# Tuning a helical minibinder against a streptococcal DUF5082 protein

The target is a DUF5082 domain-containing protein from Streptococcus, possibly just one domain of it: MSSDAALRSQYNSIKAKRDRYKKVVQGIENNNLNYKRSTSEMDEYINYIDDITQKIDSKSGYFYIENASSKLKTNRNILQEYVDFVQNSNSSFMDLYNELNTQIASLQSQMDEIRTEYNKDKKGFDRLGIDENWAEVFGGFF

The starting binder is a 68-residue minibinder with four helices: MKSFKELYQILKEAIEAGDDELVEEVLSQIKEQLDNNPDPKEAKKQVKKFISDNLDKLGDKYDKILKK

Predicted starting complex, target first:
């Protein structure tokens, strides 16, 4: 009744969630989102423009010079938006990737506990989780 | 185009909902935006050309800027 049927239902629900998170982790890896991308070349260029526009602005008193500085700042802001996107991606996916792998490990531990409890008085094909490939489960973590 | 914050929020909600198709779609969109990298060398060349073309208007005092 509730103990065997409830344990099997709980195991299957937890397994479905673990498998869903494993798909997300695989998607992150397949899209190369678990790697940090460098912004160093872009940062050098942005600093170069900032140095130039600061020097122009500090000495400006003419309309055409202010217009030139404004155009440089507009181009620089487009590059800064890209840098911000990369930096947010680097930080967010590092956190998400690590959290998902931690959750997968926790769900696996819960599955192991439920399987042990269910199987303690079971034999052969009456046991829960006998078709689980332990190497396949751990192979996705590394 | 959507900001990273918007894309990431959609991703988090899709993960929670178990919407595997939307998860893959959002991950692909983020990858695509990361891969559309502006070329910093070309941008730097364009800035140098812009300053050089307007040098007479900027005056001799900005000559040092162009030599960096």

The site is mostly helical. Binder helices 1 and 2 cover a hydrophobic patch that includes the target's V24, I28, F85, F93 and L96, with K23 and R37 at its edges. Helices 3 and 4 follow a tyrosine-rich stretch that includes the target's Y45, Y48 and Y82. All mutations are in the binder, and every structure and change in binding described here is computed, not measured.

## 1. Y8F

Is Y8F predicted to help binding, hinder it, or neither? Neither, really. In binder helix 1, Y8 lies against the target's S92 and L96 and hydrogen-bonds to the S92 backbone. Phenylalanine gives up that bond but also reaches the target's F93, which may be an even trade. The starting design stays.

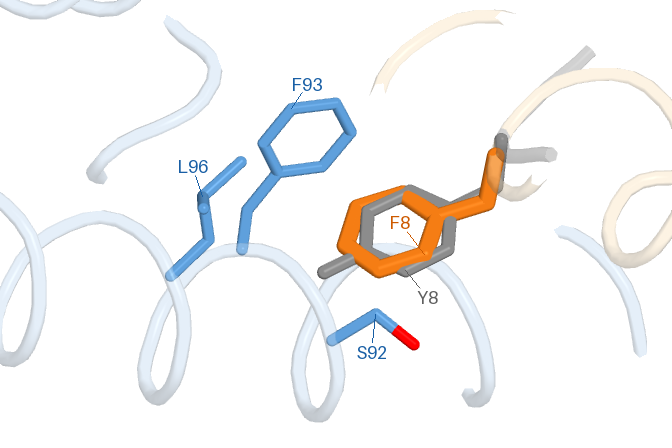
Y8F beside the target's S92, F93 and L96, with the old side chain gray, the new one orange and target residues blue. The close-ups each come from a single predicted structure, whose polar contacts are dashed; some don't hold up in repeat predictions, and the text doesn't count them.

## 2. Q33V, N37Q and K57Q

Is this variant expected to bind more tightly than the best design so far? No, about as tightly. Valine keeps helix 2's contact with the target's F85, the loop glutamine adds target M42 to its Y82 contact, and position 57 in helix 3 moves from target Y64 to I65. None is kept.

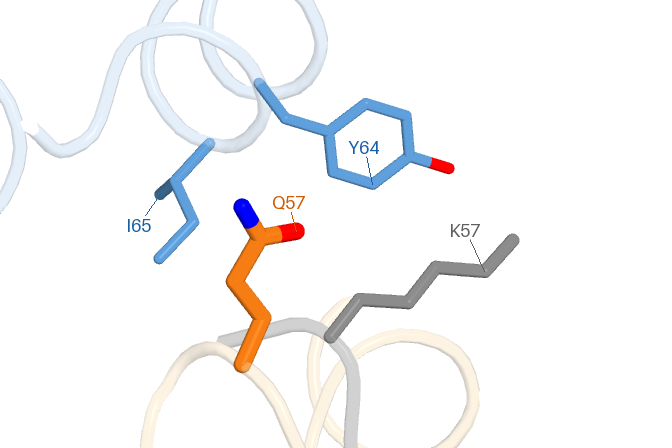
K57Q with the target's Y64 and I65.

## 3. L27A, K44Y and Y62R

What do these mutations do to predicted binding? It becomes weaker. L27 in helix 2 nestles among the target's G27, I28, L33 and F93, a space alanine is too short to fill. In helix 4, arginine loses Y62's hold on target K55 and I56, including a backbone hydrogen bond. Y44 keeps the lysine's contacts with target Y45 and Y48. The losses at 27 and 62 are the likely causes, though they cannot be separated, and the variant is dropped.

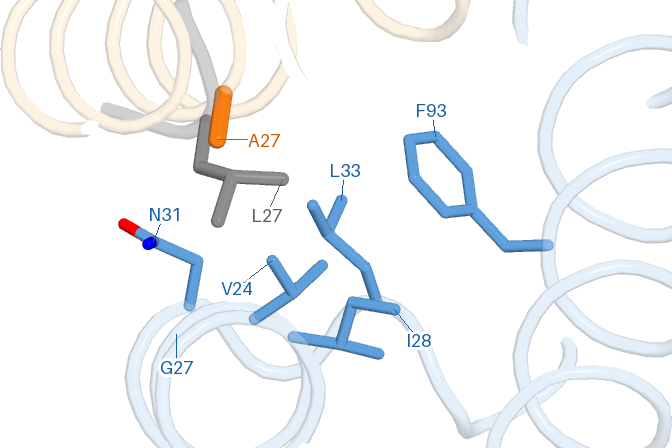
L27A with the target's V24, G27, I28, N31, L33 and F93.

## 4. L7R, E24W and A43R

Would you expect L7R, E24W and A43R to help or hinder? The prediction is neither. R7 still meets the target's F85, W24 settles against target G27, and R43 touches target Y45 without alanine's backbone hydrogen bond. The larger side chains fit but bring no net gain, so the starting design remains.

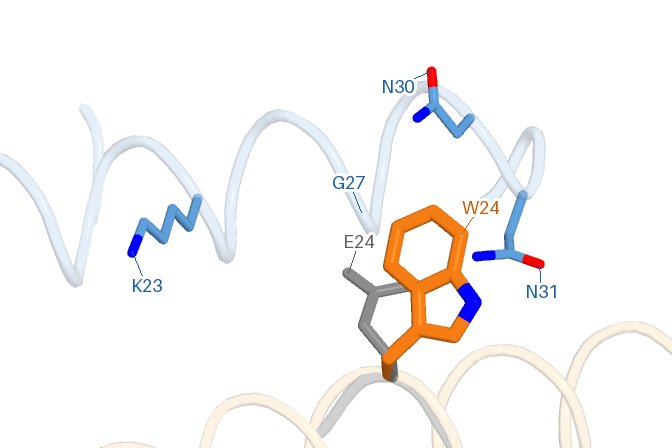
E24W with the target's K23, G27, N30 and N31.

## 5. Y8F, Q46D and K68L

Does this variant bind more tightly in the model than the best design so far? Yes, more tightly. F8 again trades its hydrogen bond for contact with target F93, and D46 in helix 3 only brushes target N75. At the binder's tail, K68 hardly reached target Y48, whereas leucine lies against the target's E41, E44, Y45 and Y48.

A nonpolar side chain suits those tyrosine rings. Since Y8F alone was neutral, K68L is a plausible source of the gain, although it is not tested alone. All three mutations are carried forward.

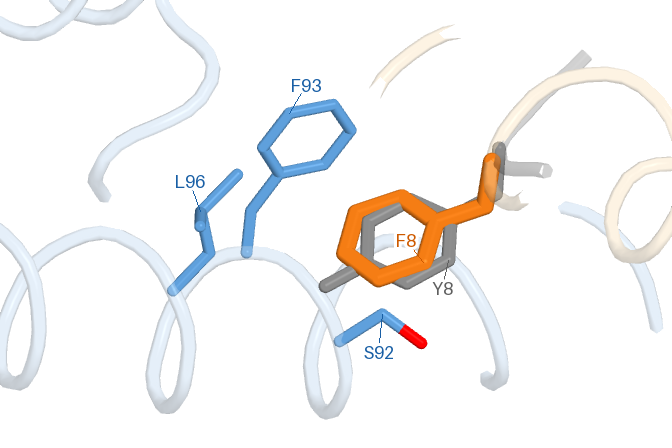
Y8F with the target's S92, F93 and L96.

## 6. L27Y, K31L and D35Y

How does predicted binding respond to these helix 2 mutations? It becomes much weaker. Y27 hydrogen-bonds to the backbone of target G27 and I28 but loses L33 and F93. L31 scarcely reaches target N31, and Y35 trades the salt bridge with target R37 for a hydrogen bond to N31.

Helix 1 also shifts, with binder F4 losing target N88 and S92, and L7 losing F85. New hydrogen bonds apparently cannot make up for the disturbed packing and lost charge pair. The variant is discarded.

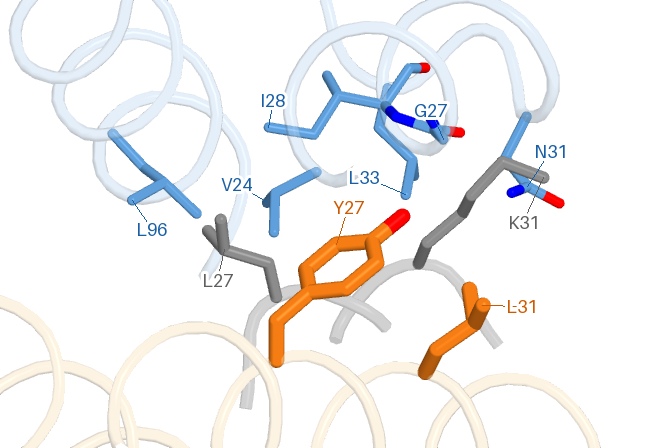
L27Y and K31L near the target's V24, G27, I28, N31, L33 and L96, with the old binder laid onto the new pose.

## 7. D20F, K31R and D39H

Are D20F, K31R and D39H a help or a hindrance in the model? Neither. F20 touches target K23 but cannot form aspartate's salt bridge, R31 keeps the contact with target N31, and position 39 still just grazes target I78. That salt bridge seems dispensable, at least in this combination. Nothing is kept.

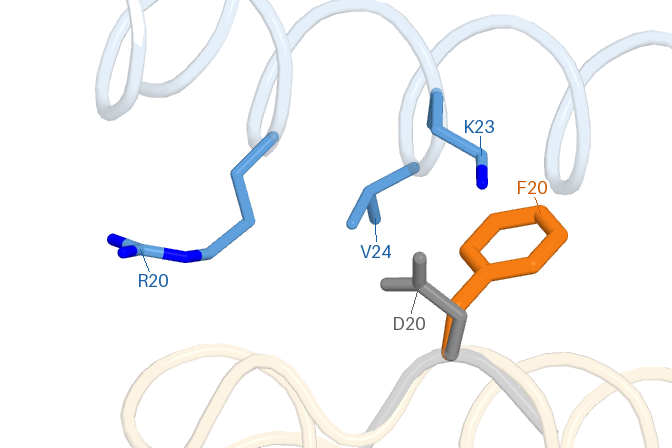
D20F with the target's R20, K23 and V24.

## 8. N54G

Is the N54G variant predicted to bind more tightly than the best design so far? No, less tightly. Asparagine only skims target I65, and glycine only skims Y64, so direct contacts explain little. Glycine tends to destabilize helices and may loosen binder helix 3. Consistent with that, contacts shift at the helix's start, where A43 loses target N75 and I78. N54 stays.

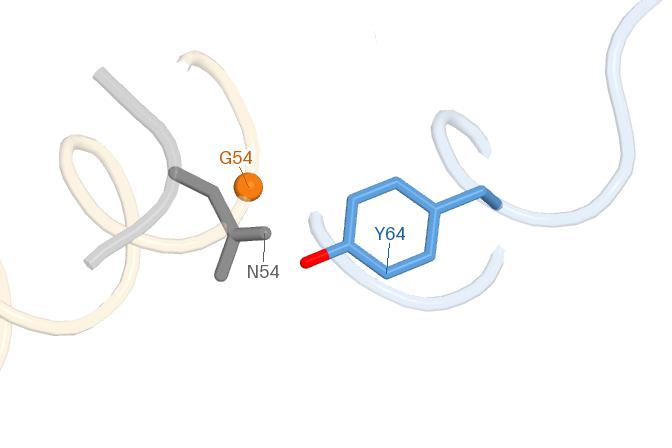
N54G near the target's Y64, with the old binder laid onto the new pose.

## 9. E16I

What effect does E16I have on computed binding? Essentially none. Both side chains in helix 1 make only glancing contact with target R20, so isoleucine probably finds little to bury itself against. E16 remains.

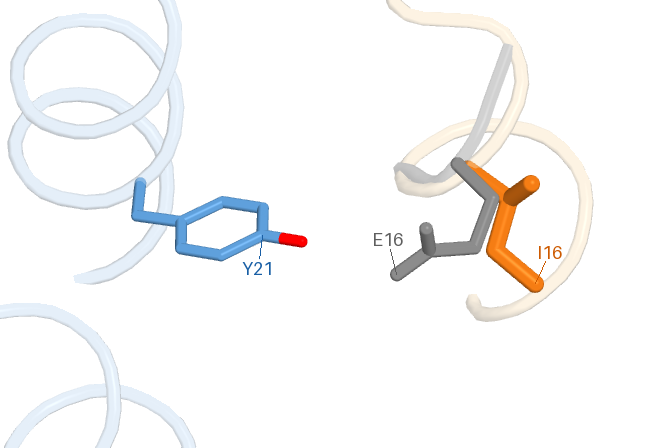
E16I near the target's Y21.

## 10. P40V

What is your verdict on P40V: help, hindrance or neither? A help, according to the prediction. Proline and valine both rest against target Y82 near the start of helix 3. The differences lie elsewhere: binder K44 gains a salt bridge with target E41 while losing a backbone hydrogen bond to Y45 and contact with L79, and binder D20 loses some packing against K23.

Removing proline's rigid ring may let the helix settle differently while keeping a nonpolar group on the tyrosine. P40V joins the best design so far.

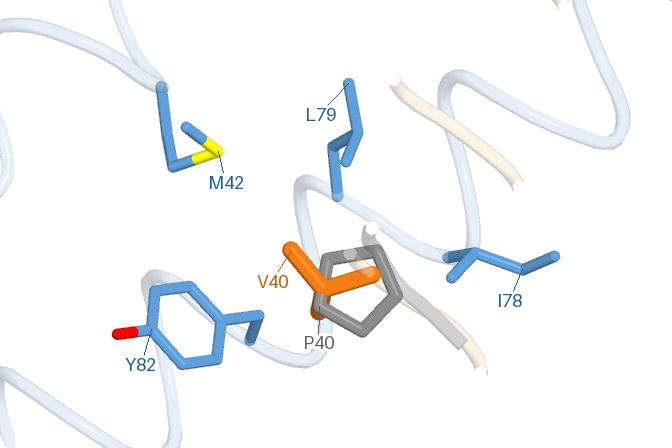
P40V with the target's M42, I78, L79 and Y82.

## 11. L27F

Does L27F give tighter modelled binding than the best design so far? No, about the same. Phenylalanine reaches the same target residues as leucine: G27, I28, L33 and F93. The pocket thus accepts a ring, suggesting that bulk at 27 alone does not explain variant 6. L27 is retained.

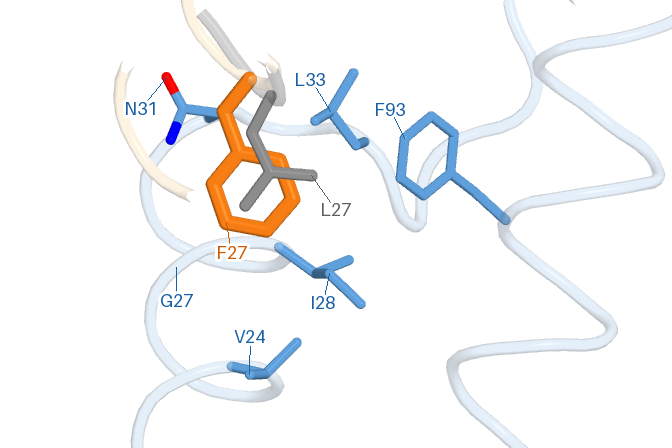
L27F with the target's V24, G27, I28, N31, L33 and F93.

## 12. Q33D, D46N and I65L

What follows for predicted binding from these mutations? It is much as before. D33 still touches target F85, and N46 gains a hydrogen bond to target N75. In helix 4, leucine takes isoleucine's place against target Y45 and Y48. The added bond brings no net benefit here, and none is adopted.

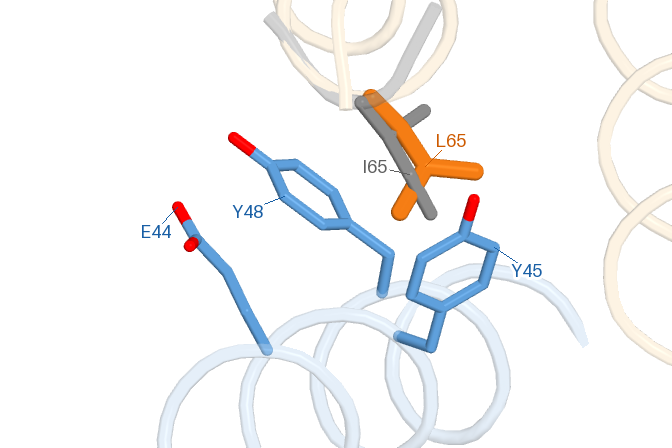
I65L with the target's E44, Y45 and Y48.

## 13. K31A

Is K31A expected to help or hinder? Neither, really. Alanine still meets target N31, so lysine's length and charge appear to add little. Shortening this side chain is therefore an unlikely sole cause of the drop in variant 6. K31 stays.

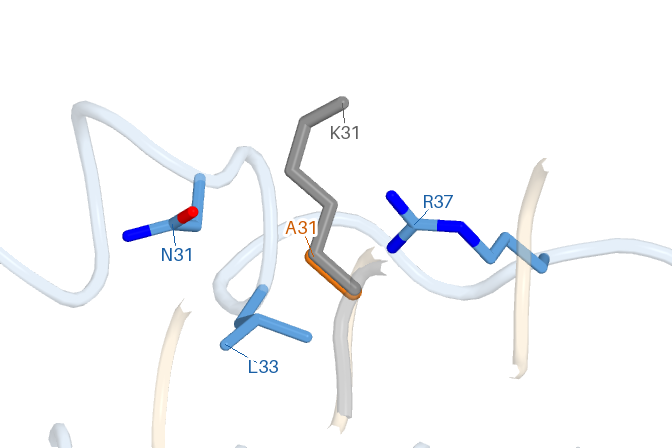
K31A with the target's N31, L33 and R37.

## 14. F8L, E16Q and K48R

Should this variant bind more tightly than the best design so far? No, it is predicted to bind about as tightly. L8 keeps target S92 but loses F93 and L96, and Q16 loses the hydrogen bond that E16 now makes to target Y21. In helix 3, R48 adds a hydrogen bond to target Y45. These changes may offset each other or may each be minor. None is carried forward.

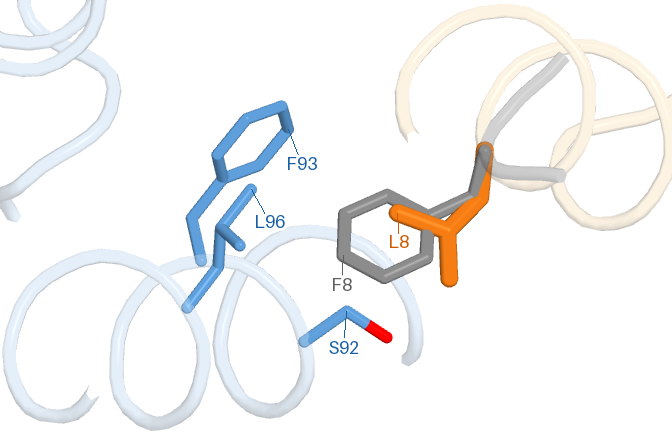
F8L with the target's S92, F93 and L96.

## 15. F8Y, L55K and I65L

Where do F8Y, L55K and I65L leave computed binding? About where it was. Y8 regains its bond to the target's S92 backbone and gives up F93. Position 55 stays clear of the target with either side chain, and L65 again preserves the contacts with target Y45 and Y48. The design is unchanged.

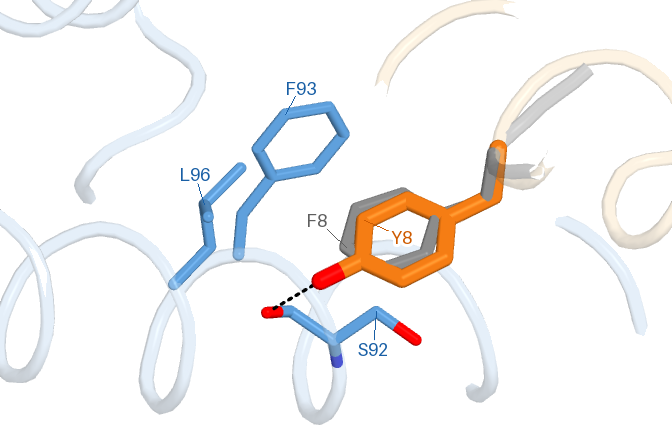
F8Y with the target's S92, F93 and L96.

## 16. F50L

Does the model count F50L as a help or a hindrance? Neither. In helix 3, leucine keeps phenylalanine's contacts with target A68 and L72 and adds K71. This patch seems content with a nonpolar side chain, aromatic or not. F50 remains.

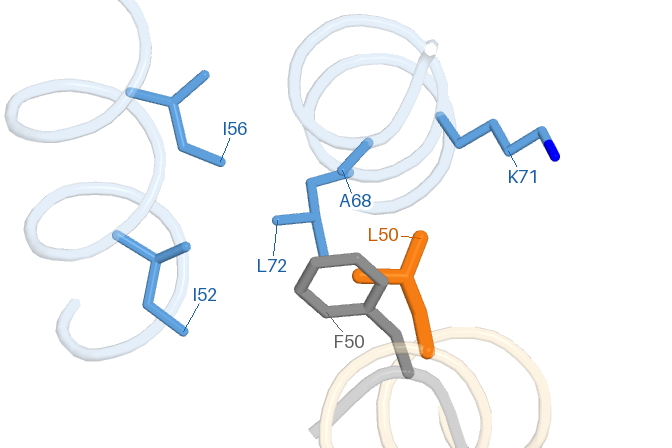
F50L with the target's I52, I56, A68, K71 and L72.

## 17. F8Y, E24Q and D46Q

Is this variant predicted to bind more tightly than the best design so far? No, about as tightly. Y8 restores the bond to target S92, Q24 hydrogen-bonds to the target's K23 backbone, and Q46 just brushes target N75. The variant is not kept, but it undoes two of variant 5's mutations without an evident cost. That points further toward K68L, though E24Q and P40V complicate the comparison.

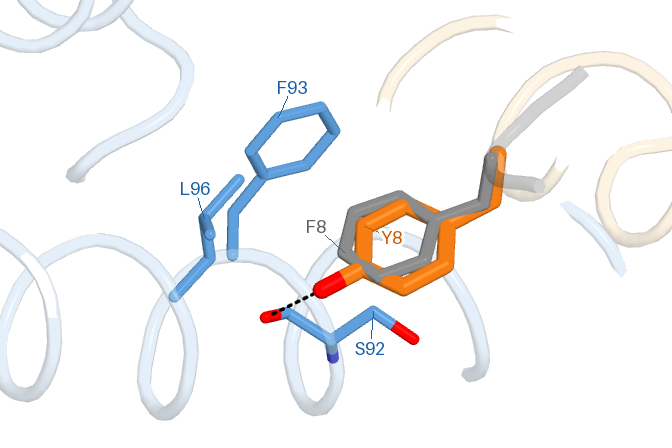
F8Y with the target's S92, F93 and L96.

## The final design

The best design overall is variant 10, which carries Y8F, P40V, Q46D and K68L. It has a confidently modelled interface and is predicted to bind more tightly than the starting design.

Its sequence is: MKSFKELFQILKEAIEAGDDELVEEVLSQIKEQLDNNPDVKEAKKDVKKFISDNLDKLGDKYDKILKL

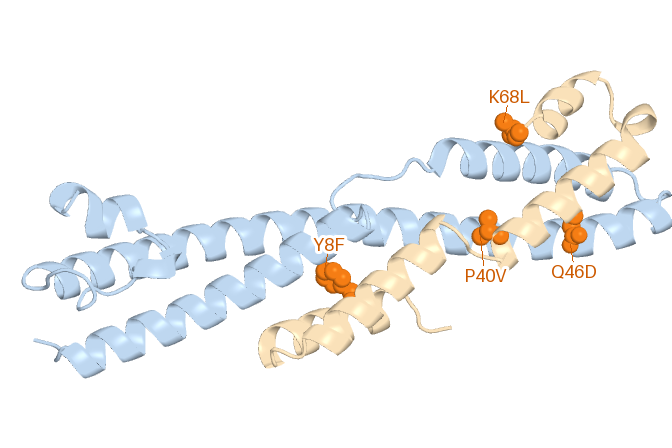
The whole final complex, with the target pale blue, the binder pale orange and side chains that differ from the start as orange spheres.

## What this target wants

The predictions favor broad nonpolar coverage. Binder F4, L11, I15, L27, I30 and L34 cover the patch around target V24, F85 and F93, although several of these positions were never varied. Position 27 suits leucine or phenylalanine, and position 8 takes phenylalanine or tyrosine about equally well.

Along the other stretch, the models favor valine over proline at binder position 40, beside target Y82, and probably leucine at 68, beside target Y45. Position 50 accepts phenylalanine or leucine, and 65 isoleucine or leucine. Binder positions 16, 24, 31, 33 and 46 are tolerant, and extra hydrogen bonds there brought no evident gain.

The predictions argue against glycine at binder position 54. Less certainly, because these mutations came in groups, they argue against alanine or tyrosine at 27, against arginine in place of Y62, and against giving up D35's salt bridge with the target's R37.